Scientist: The target is a NUDIX hydrolase from Streptomyces: MDHGYRTSSRPLDGPAFFTIEETRTTHPDLQKEHIHHVVRHPGGSAVVAVHDGHVLLVEQYRPAVDEVLLELPAGRTEPGETPKDTAARELLEETGYIAESLVPLLAFHNAPSFCDGVTRLFAASGLTRAPGADERGLPLRTRHVPIHDIPRLLAEGSLTDANAIIGLLHMINYRNGAPRD

The starting minibinder is: SSSDLGSLLAGVLDDPSKMAKLNKLVLNIEDDEDFQEAVDYLMEEAGFTEEEAEEIVEEMLDFYR

Colleague: Every structure and binding outcome here is a prediction, with no measured affinity behind it.

Scientist: What does Asn23→Thr do, in the binder's second helix?

Colleague: It ranks better and becomes the incumbent. Threonine keeps the hydrogen bond that asparagine makes to the backbone of target Leu105. Its shorter, branched side chain may hold that bond with less freedom to move. Packing also shifts: binder Leu27 now meets target Tyr174, and binder Tyr64 meets target Leu105, while binder Met60 leaves target Val103 and binder Phe63 changes some partners. The gain could come from this resettling too.

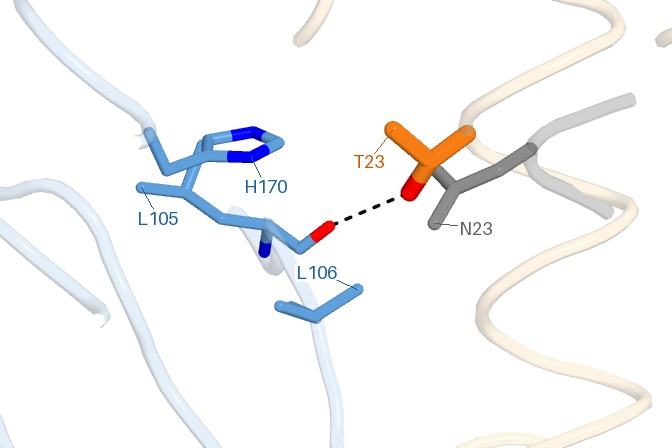
Asn23→Thr, with the old side chain gray, the new one orange, and target Leu105, Leu106 and His170 blue. Each close-up shows one of several predicted models, with close polar atoms joined by dashes; the text goes by what most predictions agree on, which may be fewer bonds.

Scientist: And Pro16→Val in helix 2, with Phe63→Asp and Tyr64→Trp in helix 4?

Colleague: That mutant is far less likely to bind, by the model, and has no reliable placement on the target. In the incumbent, Pro16 nestles against target Ala107, Phe108, His109 and Val118. Binder Phe63 covers target Leu105, Ala123 and Arg175, and binder Tyr64 hydrogen-bonds to target His170. Aspartate would put a charge on a largely nonpolar patch, and tryptophan lacks tyrosine's hydroxyl, but no single mutation can be blamed.

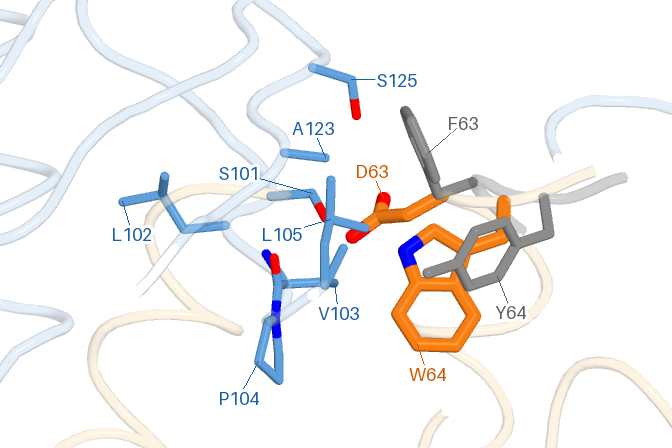
Tyr64→Trp and Phe63→Asp, laid onto the earlier design's pose, with target residues including Val103, Leu105 and Ala123.

Scientist: How about Leu13→Gln in helix 1, together with Met19→Phe and Phe63→Leu?

Colleague: It ranks far worse, and its position is too uncertain to read new contacts. The incumbent's Leu13 rests on target Pro83, Pro104 and Phe122, while its Met19, in helix 2, lies along the target strand from Pro104 to Ala107. Polar glutamine may suit the first patch poorly, a rigid ring may not follow the strand as methionine does, and leucine at 63 offers less surface. Any of these could contribute.

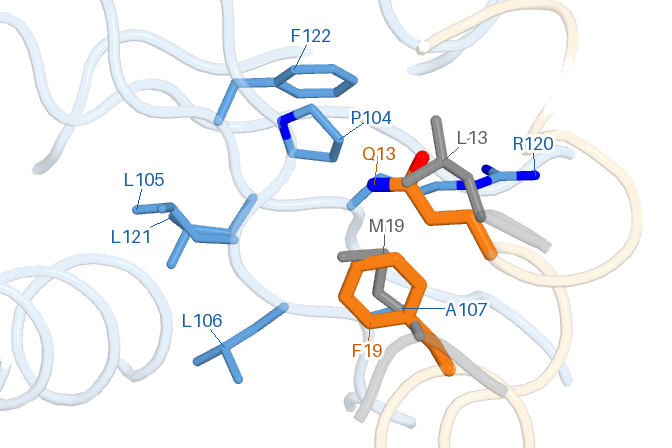
Leu13→Gln and Met19→Phe, with target residues including Pro104 to Ala107, Arg120 and Phe122.

Scientist: What happens with Ser3→Lys and Gly6→Asp in helix 1, plus Leu27→Ile in helix 2?

Colleague: Together they are expected to enhance affinity greatly, and all three join the incumbent. Binder Ser3 has no lasting contact, whereas Lys3 forms a salt bridge with target Asp85. Binder Gly6 only grazes target Thr82, whereas Asp6 lies against it and pairs with target Lys84, despite the like charge of Asp85 nearby. Binder Ile27 keeps leucine's contact with target Tyr174, and binder Leu13 now reaches target Arg120. The new charge pairs are a plausible cause, though neither is tested alone.

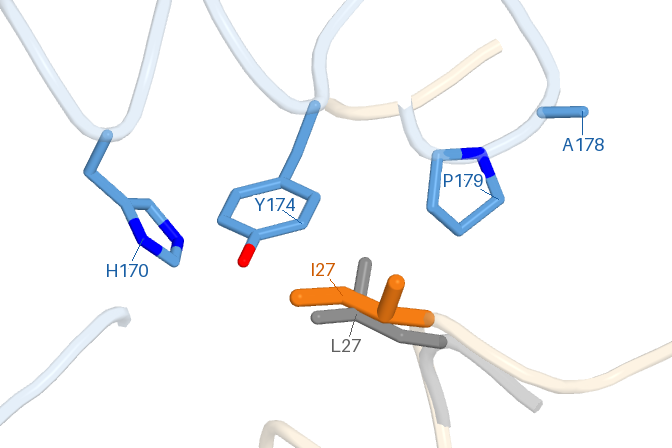
Leu27→Ile beside target His170, Tyr174, Ala178 and Pro179.

Scientist: What about Met19→Phe, Asn28→Leu and Tyr64→Gln?

Colleague: By the model, binding is far less likely, and no trustworthy complex emerges. The incumbent's Asn28, in helix 2, has no persistent target partner, so suspicion falls more on the other mutations. Phenylalanine again replaces the flexible methionine along the strand, and glutamine removes the ring that lies on target Leu105, His170 and Tyr174. Their effects cannot be separated.

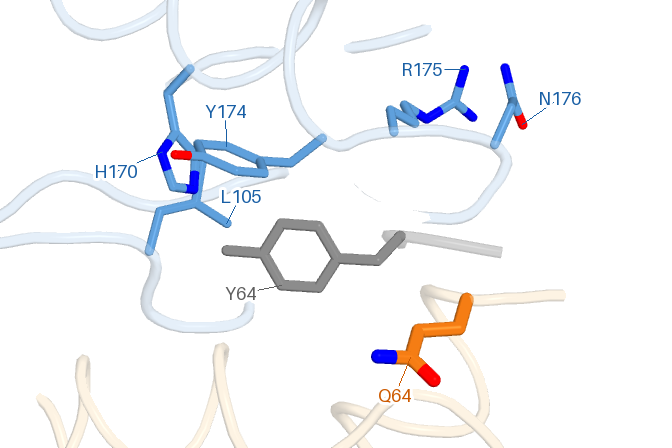
Tyr64→Gln, laid onto the earlier design's pose, with target Leu105, His170, Tyr174, Arg175 and Asn176.

Scientist: How does Leu9→Tyr fare, in helix 1?

Colleague: It ranks worse than the incumbent. Leucine sits against target Pro104, but tyrosine gives that up and only brushes target Lys84. The salt bridges from binder Lys3 and Asp6 also disappear, suggesting that the larger ring disturbs how the start of this helix sits.

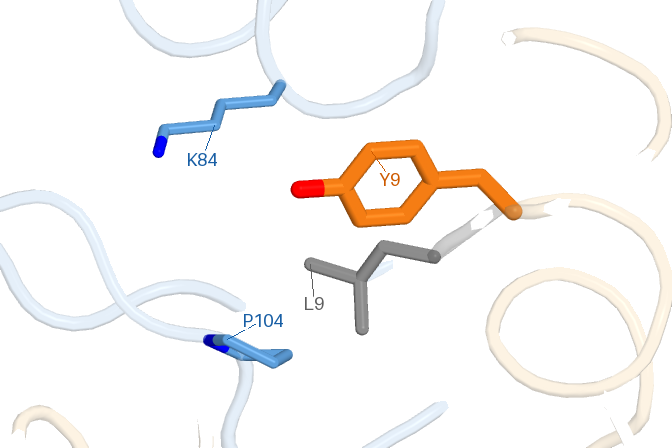
Leu9→Tyr with target Lys84 and Pro104.

Scientist: And Asp14→Phe, farther along that helix?

Colleague: That is expected to reduce affinity sharply. Aspartate forms a salt bridge with target Arg120. Phenylalanine touches target Pro83, Arg120 and Phe122, but cannot balance the arginine's charge, and binder Asp6 and Leu13 lose some packing. The added nonpolar contact apparently does not repay the lost charge pair.

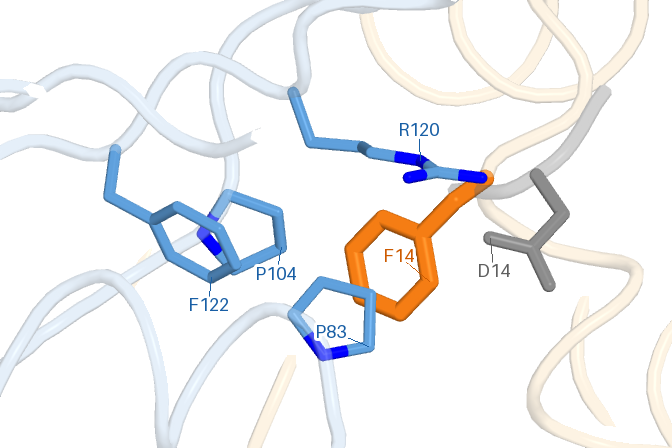
Asp14→Phe with target Pro83, Pro104, Arg120 and Phe122.

Scientist: Suppose helix 2 takes Pro16→Leu, Met19→Tyr and Thr23→Phe.

Colleague: The mutant ranks far worse and cannot be placed with any certainty. In the incumbent, these positions track the target strand from Pro104 to His109. All three replacements are bulkier, and phenylalanine cannot make threonine's hydrogen bond to the backbone of target Leu105. Crowding of a close fit is a reasonable inference for the group.

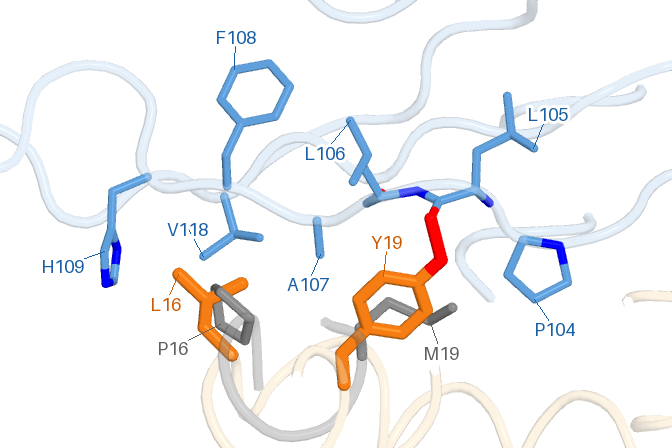
Met19→Tyr and Pro16→Leu with target Pro104 to His109 and Val118.

Scientist: What does Asn28→Glu do?

Colleague: It ranks about the same, so the incumbent stays. Neither side chain keeps hold of the target, which may leave the added charge little to act on.

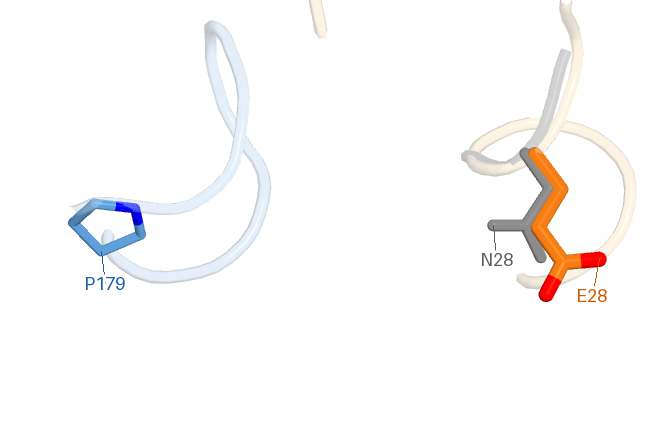
Asn28→Glu with target Pro179.

Scientist: And Gly11→Lys, in helix 1?

Colleague: This mutant is more likely to bind, by the model, and becomes the incumbent. Neither residue makes a lasting target contact, so the contacts do not explain the gain. Lysine favors a helix more than glycine does, and might steady the stretch carrying binder Leu13 and Asp14.

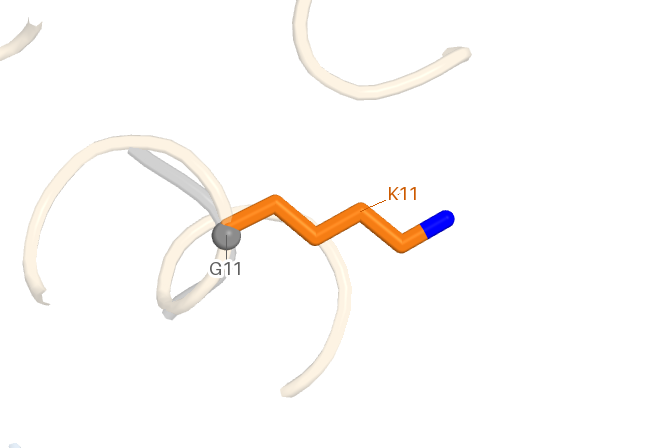
Gly11→Lys, with no target residue close enough to be drawn.

Scientist: What comes of combining Ala10→Phe, Asp14→Arg and Met19→Pro?

Colleague: They are expected to reduce affinity greatly. Binder Phe10 touches target Pro83, as alanine does. Binder Arg14 trades the salt bridge with target Arg120 for a backbone hydrogen bond, and now carries the same charge as its partner. Of methionine's stretch of target strand, Pro19 keeps only Leu106, and proline may also distort helix 2. Binder Leu13 loses target Pro104, while helix 4 picks up target Val103. Positions 14 and 19 look the likelier culprits, though their shares are unknown.

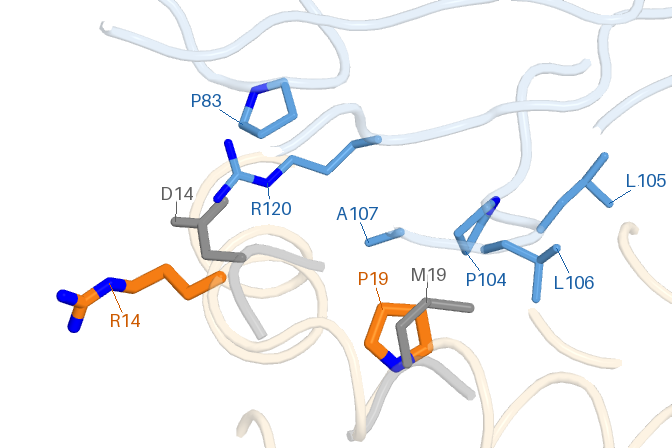
Met19→Pro and Asp14→Arg with target Pro83, Pro104 to Ala107, and Arg120.

Scientist: How about Asp14→Trp alone?

Colleague: It ranks far worse. Tryptophan leans on target Arg120, but the salt bridge is gone. Phenylalanine, arginine and tryptophan all remove the negative charge here, and the two single mutants give the clearest reason to think that charge matters, although added bulk may also hurt.

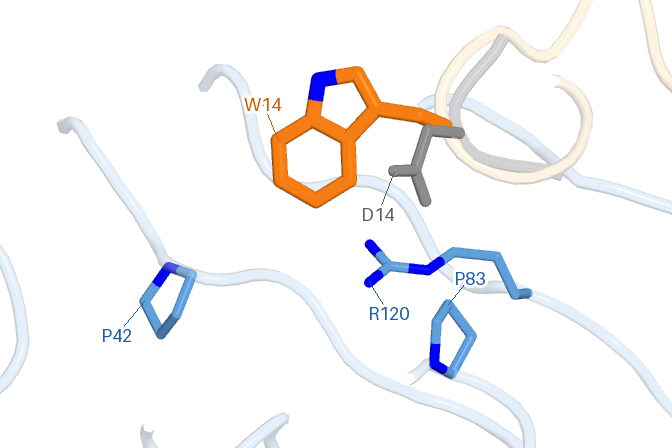
Asp14→Trp with target Pro42, Pro83 and Arg120.

Scientist: What about Ile56→Leu, in helix 4?

Colleague: Predicted affinity is essentially unchanged, and the incumbent keeps isoleucine, which has no regular target contact. Leucine just skims target Pro104, while binder Glu59 gains a hydrogen bond to target Ser101 and packing against target Val103. Those additions seem to count for little.

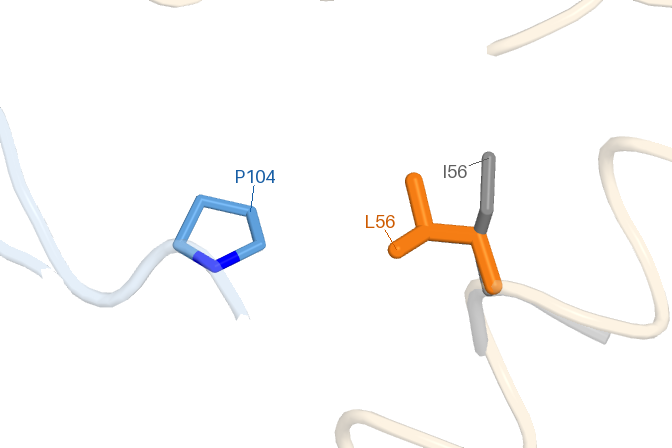
Ile56→Leu beside target Pro104.

Scientist: How does Asn28→Glu fare with Lys11 now present?

Colleague: Again it ranks about level and is not kept. Asparagine and glutamate both remain without a stable partner on the target.

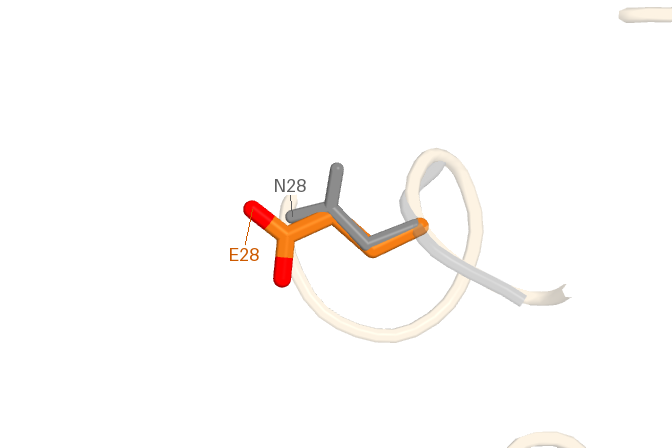
Asn28→Glu, with no target residue near enough to show.

Scientist: And Glu59→Lys, in helix 4?

Colleague: By the model, it is about as likely to bind as the incumbent, which stays. Either side chain only grazes target Val103, so the sign of the charge appears unimportant here.

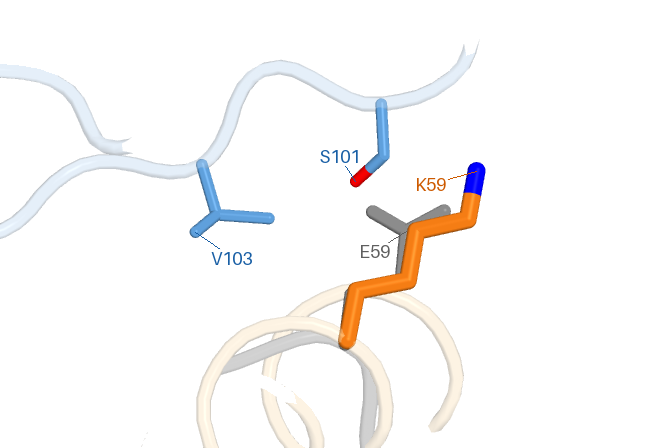
Glu59→Lys with target Ser101 and Val103.

Scientist: Which design is best overall?

Colleague: The one carrying Ser3→Lys, Gly6→Asp, Gly11→Lys, Asn23→Thr and Leu27→Ile. It ranks far better than the start, and its interface is predicted with confidence. Its sequence is: SSKDLDSLLAKVLDDPSKMAKLTKLVINIEDDEDFQEAVDYLMEEAGFTEEEAEEIVEEMLDFYR

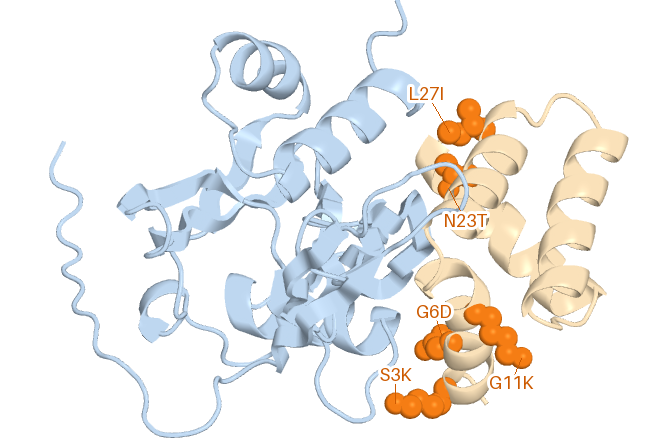
The whole final complex, with the target pale blue, the binder pale orange, and side chains that differ from the start as orange spheres.

Scientist: So what does this target want from a binder?

Colleague: The predictions favor a close fit along the target strand from Pro104 to His109. Helix 2 supplies compact Pro16, flexible Met19 and small, hydrogen-bonding Thr23. Nonpolar binder residues flank that fit: Leu9, Leu13 and Met60 on target Pro104, Ala10 on target Pro83, and Ile27 on target Tyr174. The binder's aromatic Phe63 and Tyr64 span target Leu105 and the helix bearing His170. Much of this is inferred from contacts and combined mutations.

They also favor complementary charges on helix 1, most clearly an acidic residue at 14 facing target Arg120. Binder Lys3 and Asp6, opposite target Asp85 and Lys84, belong to a favorable combination, and lysine is preferred to glycine at 11, away from the interface. The single mutations at binder positions 28, 56 and 59 make little difference. What the predictions disfavor is trading Asp14 for an aromatic ring, putting tyrosine at 9, and combinations that place bulky or rigid residues along the strand or replace the binder's Phe63 or Tyr64.